The starting design was an 84-residue minibinder modelled against a response regulator from Paraburkholderia.

Target: MAPGYSKLSVYVIEDSAIVLRQLVALIESSGLAKVVGMSDDATAAVGEILLLTPDVVLVDIHLRVGSGLQVIVTLKAARCNAIKIVLTNHSLPAVRRAATAAGADHFFDKTSEISSAIDTINTLARQRSGGLWVGSRGERNT

Starting binder: QKMTFEDMLQELQKLASKAKDSEEKKEFMEAFIDFAAAFEEAGGEDFNFEDIFDEDDFPMSDEEFRFLLEELLSVLEELAKLNQ

A model of the two together, with the target as the first chain:
Amino acid sequence: MAPGYSKLSVYVIEDSAIVLRQLVALIESSGLAKVVGMSDDATAAVGEILLLTPDVVLVDIHLRVGSGLQVIVTLKAARCNAIKIVLTNHSLPAVRRAATAAGADHFFDKTSEISSAIDTINTLARQRSGGLWVGSRGERNT
Amino acid sequence: QKMTFEDMLQELQKLASKAKDSEEKKEFMEAFIDFAAAFEEAGGEDFNFEDIFDEDDFPMSDEEFRFLLEELLSVLEELAKLNQ
């Protein structure tokens, strides 16, 4: 295993404990990504994300407390550079447009597109590792 | 006498609860978008509420409408806090 290799860090915001456990297992199954934190509360999530500075935030819109759109808007206003992926059961077109306007980078339907969300995370992890393998550091390392 | 931003949000929420048919829901969404656009122009965060409305989304079920409304109001409330 090459020195300097690091896993893509993911923060997960989901209000179902069963779904959350499934997502953690799926995200970590490739060995390329690691879940570094989780919450079901929009305000708590923002505070932890700003502290942990994850590479990716995976967020449901409907939460036990607050809204995933609130998280995305607040992170954008705070200039958080995490890639923001929505995974939600509420995928009607206006909600997609609202998520995009809030600053989401990707949007997936939880009932039919979980594998696409995981594939996106794995692609991002490979892109990060590919830069390390070719010897170039990303501009974010200055 | 001027209404506060929070008073205006409460009035919008009351109007939303009265919307019964697809035309009333469209009219409410147009009013909400106009209100939110005025808020953005007055120095709020750059959140393009105008891009969210599309007549082709209607008819929309009562459940879908209430969900969308609650999410948009939550975004607007958060944007108002951020502009404090």

The binder's third helix lay across a largely hydrophobic patch that included the target's Ile61, Leu69, Val73, Ala94 and Val95. Alongside it, a binder loop reached the target's Arg97, Ala101 and Ala102. All structures and binding outcomes here were predicted by computer, and none was measured.

## Mutant 1: N48I and E71W

Asn48 grazed target Ala101, while Glu71 lay against target Ile61 and hydrogen-bonded to target Ser67. The mutant scored far below the starting design and had no reliable pose. Tryptophan probably fitted poorly where a slimmer polar side chain had been, though Ile48 may have contributed.

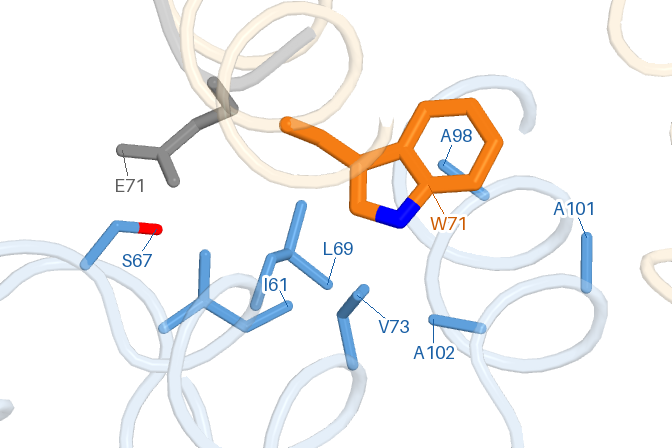
E71W near target Ile61, Ser67 and Leu69, with the old side chain gray, the new one orange and target residues blue. Here and below, any dashes link polar atoms that lie close in one sampled model; the text counts only contacts that most of the models share.

## Mutant 2: D46W, D57Y and L82F

Asp46 brushed target Lys76, Asp57 formed a salt bridge with target Arg97, and Leu82 rested on target Ala77. With aromatics at these positions, the design fell far below the start and could not be placed with confidence. Tyrosine cannot supply the bridge's negative charge, and the added bulk may also have hurt.

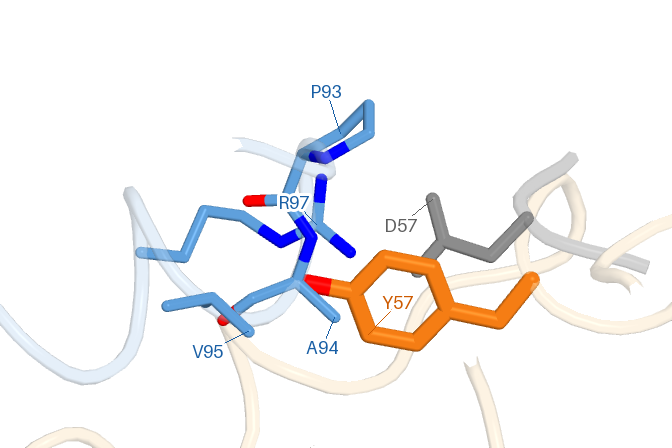
D57Y near target Ala94 and Arg97, with the mutant laid onto the earlier pose.

## Mutant 3: D57H and L68G

These mutations replaced Asp57, the partner of target Arg97, and Leu68, which touched target Ala94. The pair scored far below the start, leaving the binding mode uncertain. Histidine is a poor partner for arginine, while glycine removes hydrophobic contact and loosens helices, so either could have been responsible.

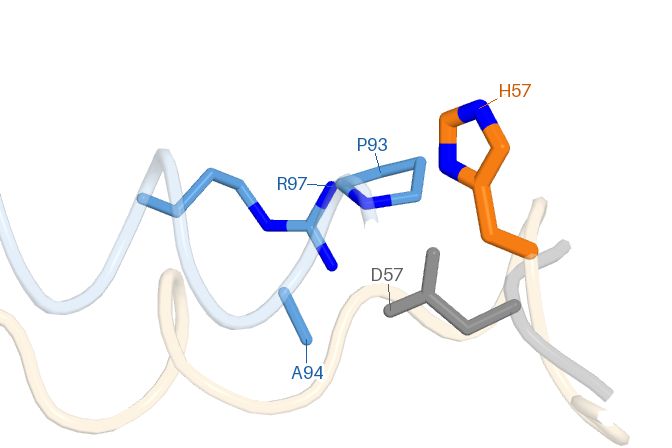
D57H beside target Arg97, with the mutant overlaid on the earlier pose.

## Mutant 4: F47I and E78P

Phe47 covered target Val73, Ala101 and Ala102, and Glu78 hydrogen-bonded to target Thr74. This mutant scored below the start. Ile47 reached only Ala101, Pro78 made glancing contact, and the binder's Leu82 left target Ala77. Proline breaks a helix's backbone hydrogen bonding, which plausibly disturbed the end of the third helix.

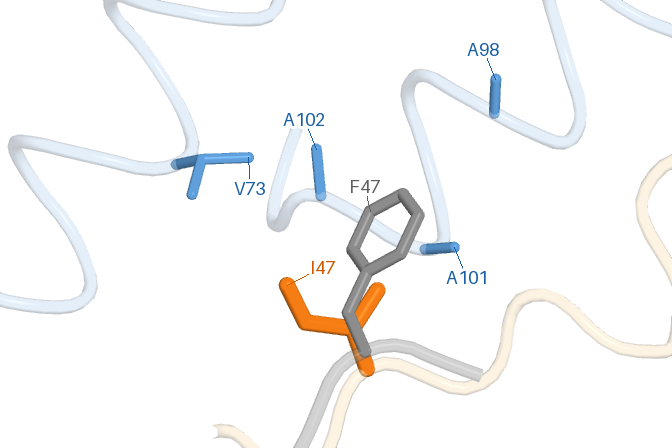
F47I near target Val73, Ala101 and Ala102.

## Mutant 5: L68D and L79R

Leu68 sat against target Ala94, and Leu79 against target Val73. The result came in far below the start, with no dependable pose. Pressing charged groups onto nonpolar surface costs them their water without offering a partner, a likely problem at both positions.

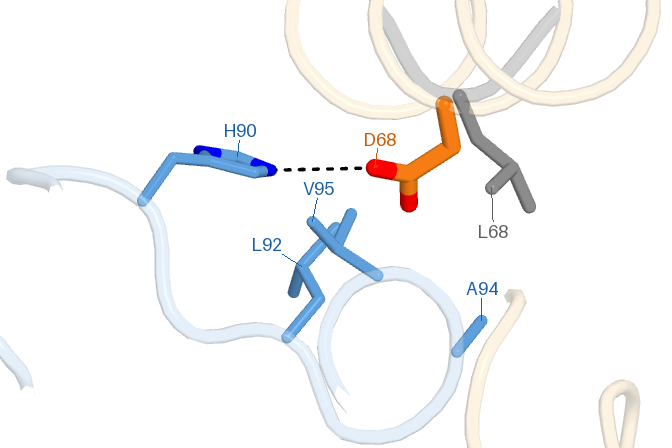
L68D near target Leu92, Ala94 and Val95.

## Mutant 6: F47H and E78A

Here the Phe47 ring, over target Val73, Ala101 and Ala102, changed along with Glu78, the partner of target Thr74. The mutant scored above the start and became the best design so far, carrying both mutations forward. His47 kept contact with Val73 and Ala102, while Ala78 settled against target Gln70. Small, helix-friendly alanine may have suited this close approach, although its effect was not isolated.

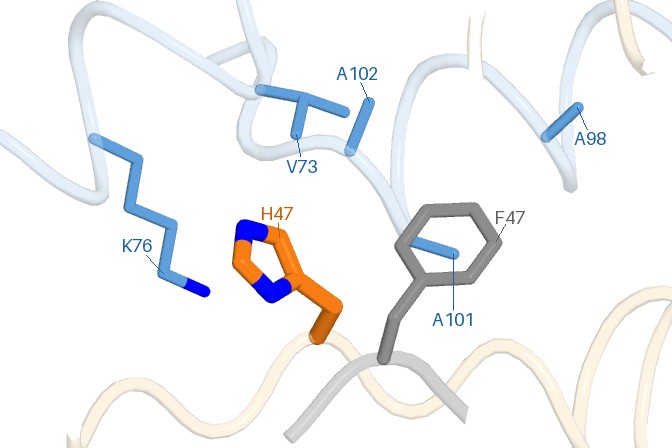
F47H near target Val73, Ala101 and Ala102.

## Mutant 7: D54K and V75I

In the best design so far, Asp54 formed a salt bridge with target Arg97, and Val75 nestled against target Leu69 and Val73. The mutant scored below that design. Lys54 still touched Arg97 but without the bridge, Ile75 kept valine's partners, and the binder's His47 and Phe49 left target Ala102. Placing like charges together was a probable cost, and isoleucine's extra bulk a possible one.

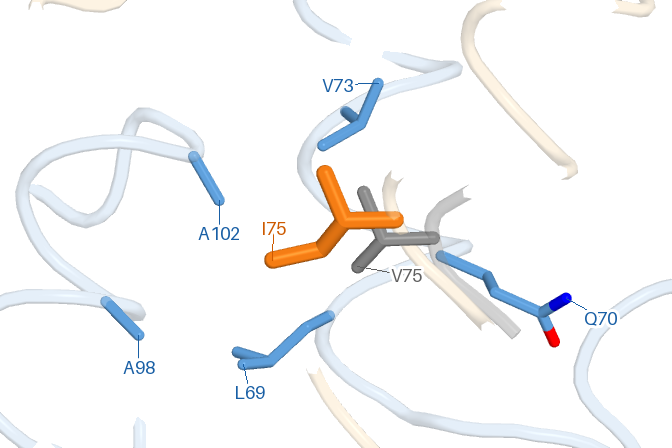
V75I beside target Leu69 and Val73.

## Mutant 8: H47Q, L72A and A78L

His47 contacted target Val73 and Ala102, Leu72 skimmed target Ala98, and Ala78 met target Gln70. Changing them together put the design far below the best so far, with no trustworthy placement. Leucine may have crowded position 78, or shrinking Leu72 may have weakened the binder's own packing.

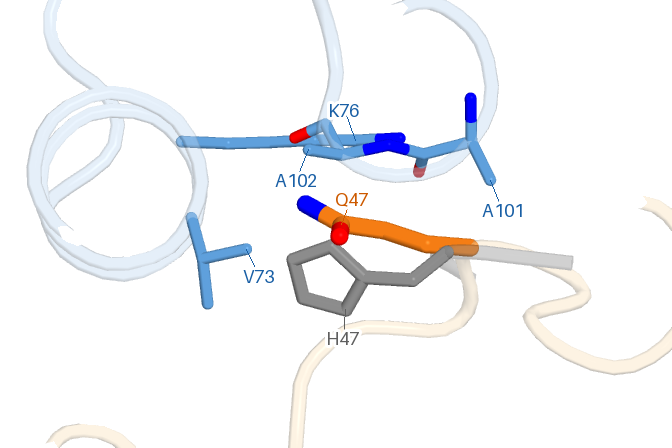
H47Q near target Val73 and Ala102, with the mutant superimposed on the earlier pose.

## Mutant 9: D54L, E71Q and S74D

Asp54 paired with target Arg97, Glu71 hydrogen-bonded to target Ser67, and Ser74 lightly touched Ser67 and target Gln70. This combination scored far below the best design so far. Leu54 lost the salt bridge, Gln71 kept its contact with target Ile61 but lost the hydrogen bond, and Asp74 pressed against target Gly66 and Ser67. The missing polar interactions probably outweighed the new contact.

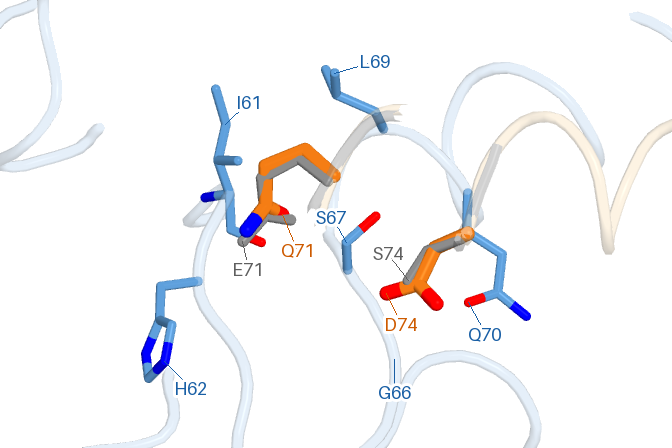
E71Q and S74D near target Ile61, Gly66 and Ser67.

## Mutant 10: D46E and S74G

Asp46 hydrogen-bonded through its backbone to target Lys76, and Ser74 sat at the fringe of target Ser67 and Gln70. The mutant landed below the best design so far. Glu46 kept the backbone bond and Gly74 still grazed Gln70, so the contacts offered little explanation.

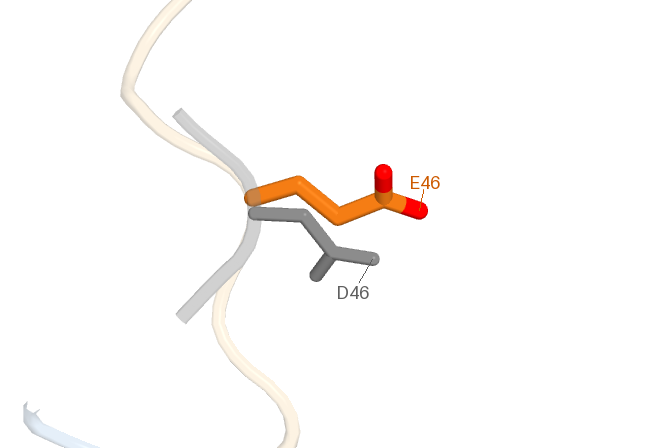
D46E, with no target residue close enough to be drawn.

## Mutant 11: D51T, L68D and A78V

Asp51 brushed target Arg97, Leu68 lay on target Ala94 and Val95, and Ala78 touched target Gln70. The mutant scored far below the best design so far and yielded no convincing complex. As in mutant 5, aspartate on a hydrophobic patch was a suspect, though valine also suits helices less well than alanine.

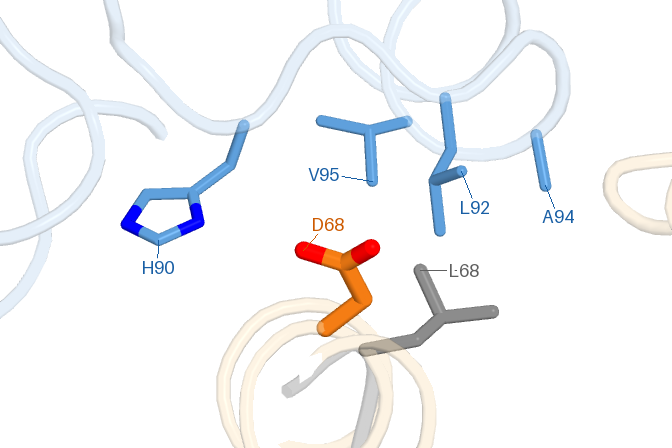
L68D beside target Ala94 and Val95.

## Mutant 12: F49P, D54N and F67H

Phe49 covered target Ala101 and Ala102, Asp54 bridged to target Arg97, and Phe67 spanned target Ile61, His62, His90 and Val95. Far below the best design so far, this mutant had no well-defined pose. It gave up hydrophobic surface and a charge while stiffening the loop, and any of these could have mattered.

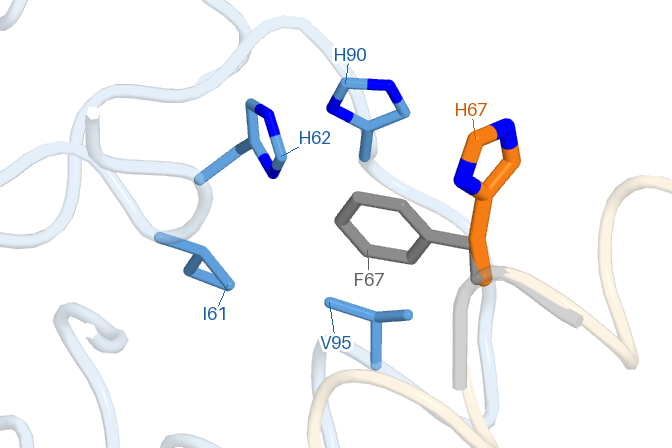
F67H near target Ile61, His62, His90 and Val95, with the mutant laid onto the earlier pose.

## Mutant 13: N48Y, L68G and E71H

Asn48 lay at the edge of target Ala101, Leu68 on target Ala94 and Val95, and Glu71 against target Ile61 and Ser67. The design scored far below the best so far, and its position on the target was unresolved. Every replacement of Leu68 had now accompanied a large drop, suggesting that its hydrophobic contact mattered, although it never changed alone.

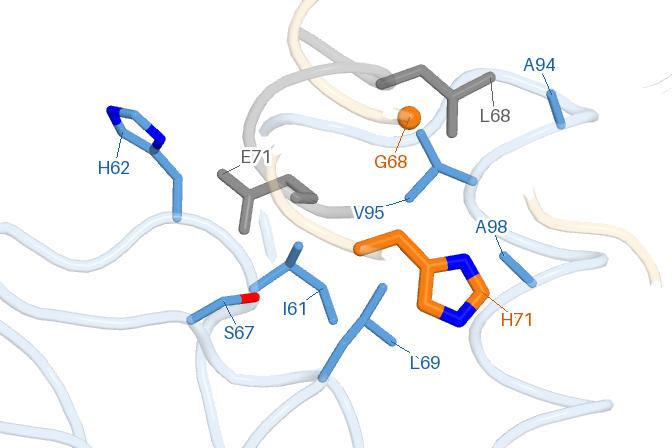
E71H and L68G near target Ile61, Ser67, Ala94 and Val95.

## Mutant 14: N48D, F67I and S74G

Asn48 grazed target Ala101, Phe67 spread over target Ile61, His62, His90 and Val95, and Ser74 brushed target Ser67 and Gln70. This mutant scored above the best design so far and replaced it, with all its mutations kept. Ile67 touched only His90, and Asp48 and Gly74 remained marginal contacts. The binder's unchanged Glu71, however, gained hydrogen bonds to the backbone of target Gly68 and Leu69.

Smaller neighbours may have let the glutamate approach the start of that target helix, where exposed backbone NH groups welcome a negative charge. S74G had also appeared in mutant 10, so its value remained unclear.

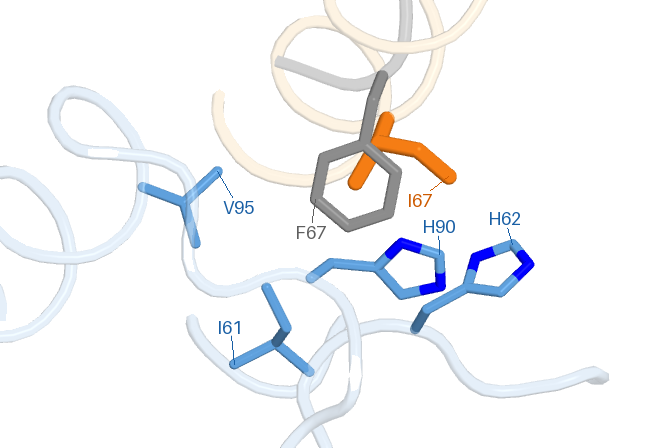
F67I near target Ile61, His62, His90 and Val95.

## Mutant 15: Q13I, H47F and E71Q

Gln13 had no lasting target contact, His47 touched target Ala101 and Ala102, and Glu71 bonded to target Ser67, Gly68 and Leu69. The mutant scored about level with the best design so far and was not kept. Ile13 stayed off the interface, and Phe47 met target Val73, Lys76 and Ala102. Gln71 lost the Ser67 bond but bonded to the backbone of target Ile61, Gly68 and Leu69, so gains and losses may have cancelled.

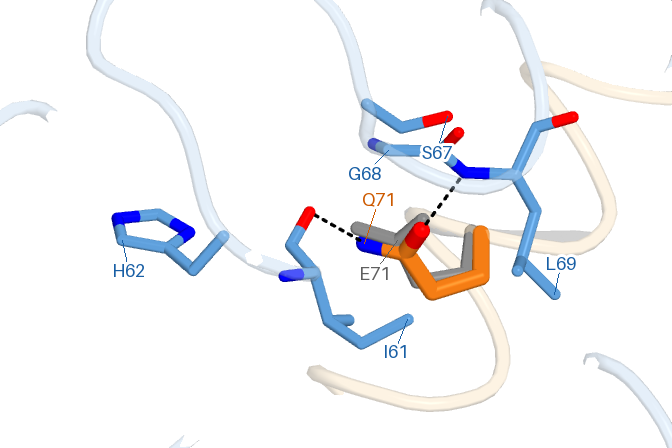
E71Q near target Ile61, Ser67, Gly68 and Leu69.

## Mutant 16: H47R and E70H

His47 rested on target Ala101 and Ala102, while Glu70 only skimmed target His62 and Ser67. Scoring above the best design so far, this mutant took its place with both mutations. Arg47 made no stable target contact, but the binder's Asp48 now lay against Ala101 and formed a salt bridge with target Lys76. His70 hydrogen-bonded to the backbone of target Gly66. These polar links plausibly repaid the lost packing.

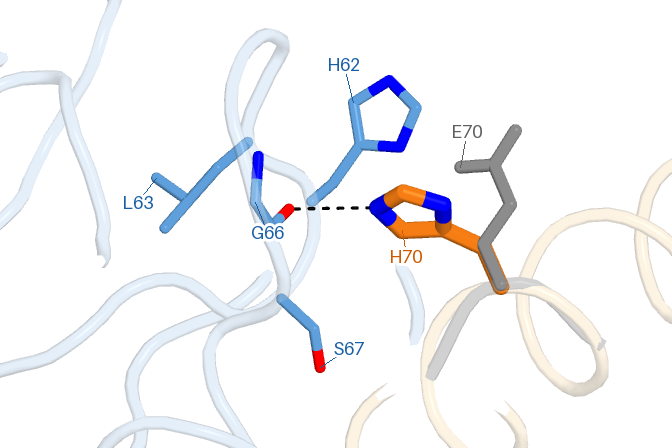
E70H near target His62, Gly66 and Ser67.

## Mutant 17: R47H, E71Q and L82E

Arg47 stood clear of the target, Glu71 held target Ser67, Gly68 and Leu69, and Leu82 touched target Ala77. The mutant fell below the best design so far. His47 returned to the surface at target Val73, Lys76 and Ala101, and the bridge from the binder's Asp48 to Lys76 disappeared. Gln71 bonded to Ser67 and target Ile61 but lost the bonds to Gly68 and Leu69, while Glu82 put a charge against nonpolar Ala77. Each was a plausible cost.

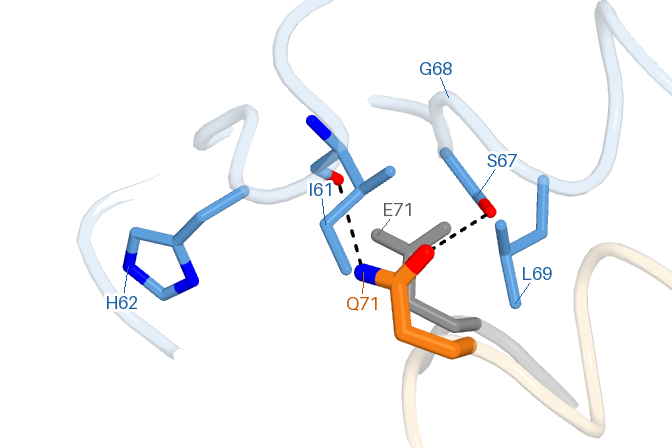
E71Q beside target Ile61, Ser67, Gly68 and Leu69.

## Mutant 18: E71Q and V75I

Glu71 bonded to target Ser67, Gly68 and Leu69, and Val75 fitted against Leu69 and target Val73. The pair scored below the best design so far. Gln71 traded the Gly68 bond for one to target Ile61, Ile75 gained no partners, and the binder's Asp48 lost its bridge to target Lys76. The binder's Phe49 also left target Ala102, as in mutant 7, hinting that isoleucine nudged the loop.

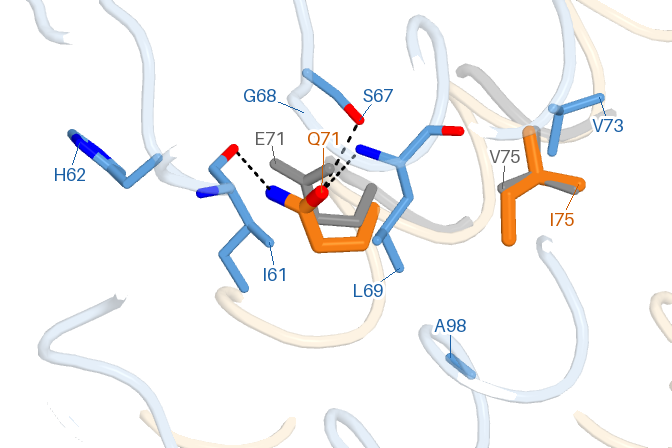
E71Q and V75I near target Ser67, Gly68, Leu69 and Val73.

## Mutant 19: D7E, S22R and R47H

None of Asp7, Ser22 or Arg47 held a consistent contact with the target. This mutant scored far below the best design so far. Glu7 and Arg22 stayed away, while His47 engaged target Val73, Lys76, Ala101 and Ala102. The binder's Asp48 lost both Ala101 and its Lys76 bridge, so histidine may have displaced a more useful neighbour. The contacts did not fully explain the size of the drop.

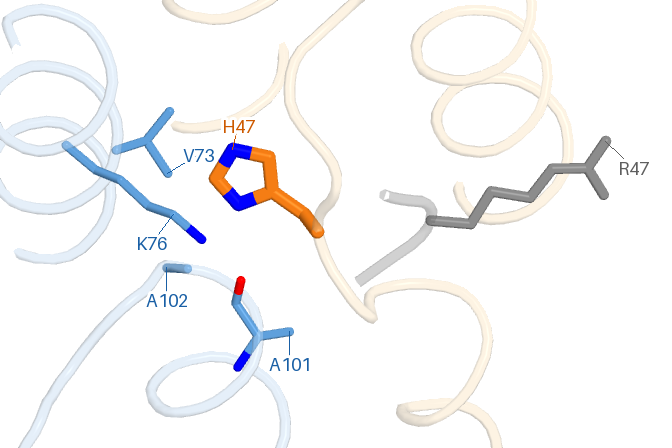
R47H near target Val73, Lys76, Ala101 and Ala102, with the old binder laid onto the new pose.

## The final design

Mutant 16 was the best overall, scoring far above the start with a confidently predicted interface. It carried F47R, N48D, F67I, E70H, S74G and E78A.

Final binder: QKMTFEDMLQELQKLASKAKDSEEKKEFMEAFIDFAAAFEEAGGEDRDFEDIFDEDDFPMSDEEFRILLHELLGVLEALAKLNQ

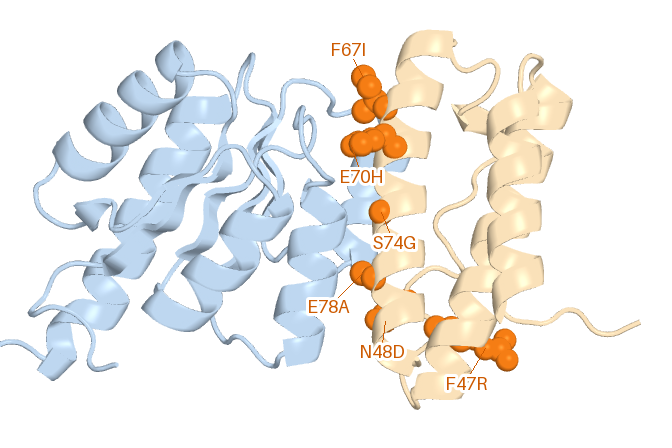
The final complex, with the target pale blue, the binder pale orange and side chains that differ from the start as orange spheres.

## What this target wants

Because the mutations came in groups, each preference is an inference. The predictions favored a hydrophobic face on the binder's third helix: Leu68 on target Ala94 and Val95, Val75 and Leu79 around target Val73, and Leu82 on target Ala77. Small residues suited positions 74 and 78, and isoleucine sufficed at 67. In the loop, Phe49 covered target Ala101 and Ala102, while position 47 did not need to touch the target.

Around that core, the predictions favored well-placed polar groups: Glu71 at the start of the target's Gly68 helix, His70 at the target's Gly66 backbone, Asp48 facing target Lys76, and Asp54 and Asp57 near target Arg97. They disfavored combinations that removed those acids, charged or stripped the hydrophobic face, added bulk at 71, 75 or 78, or put proline in the helix.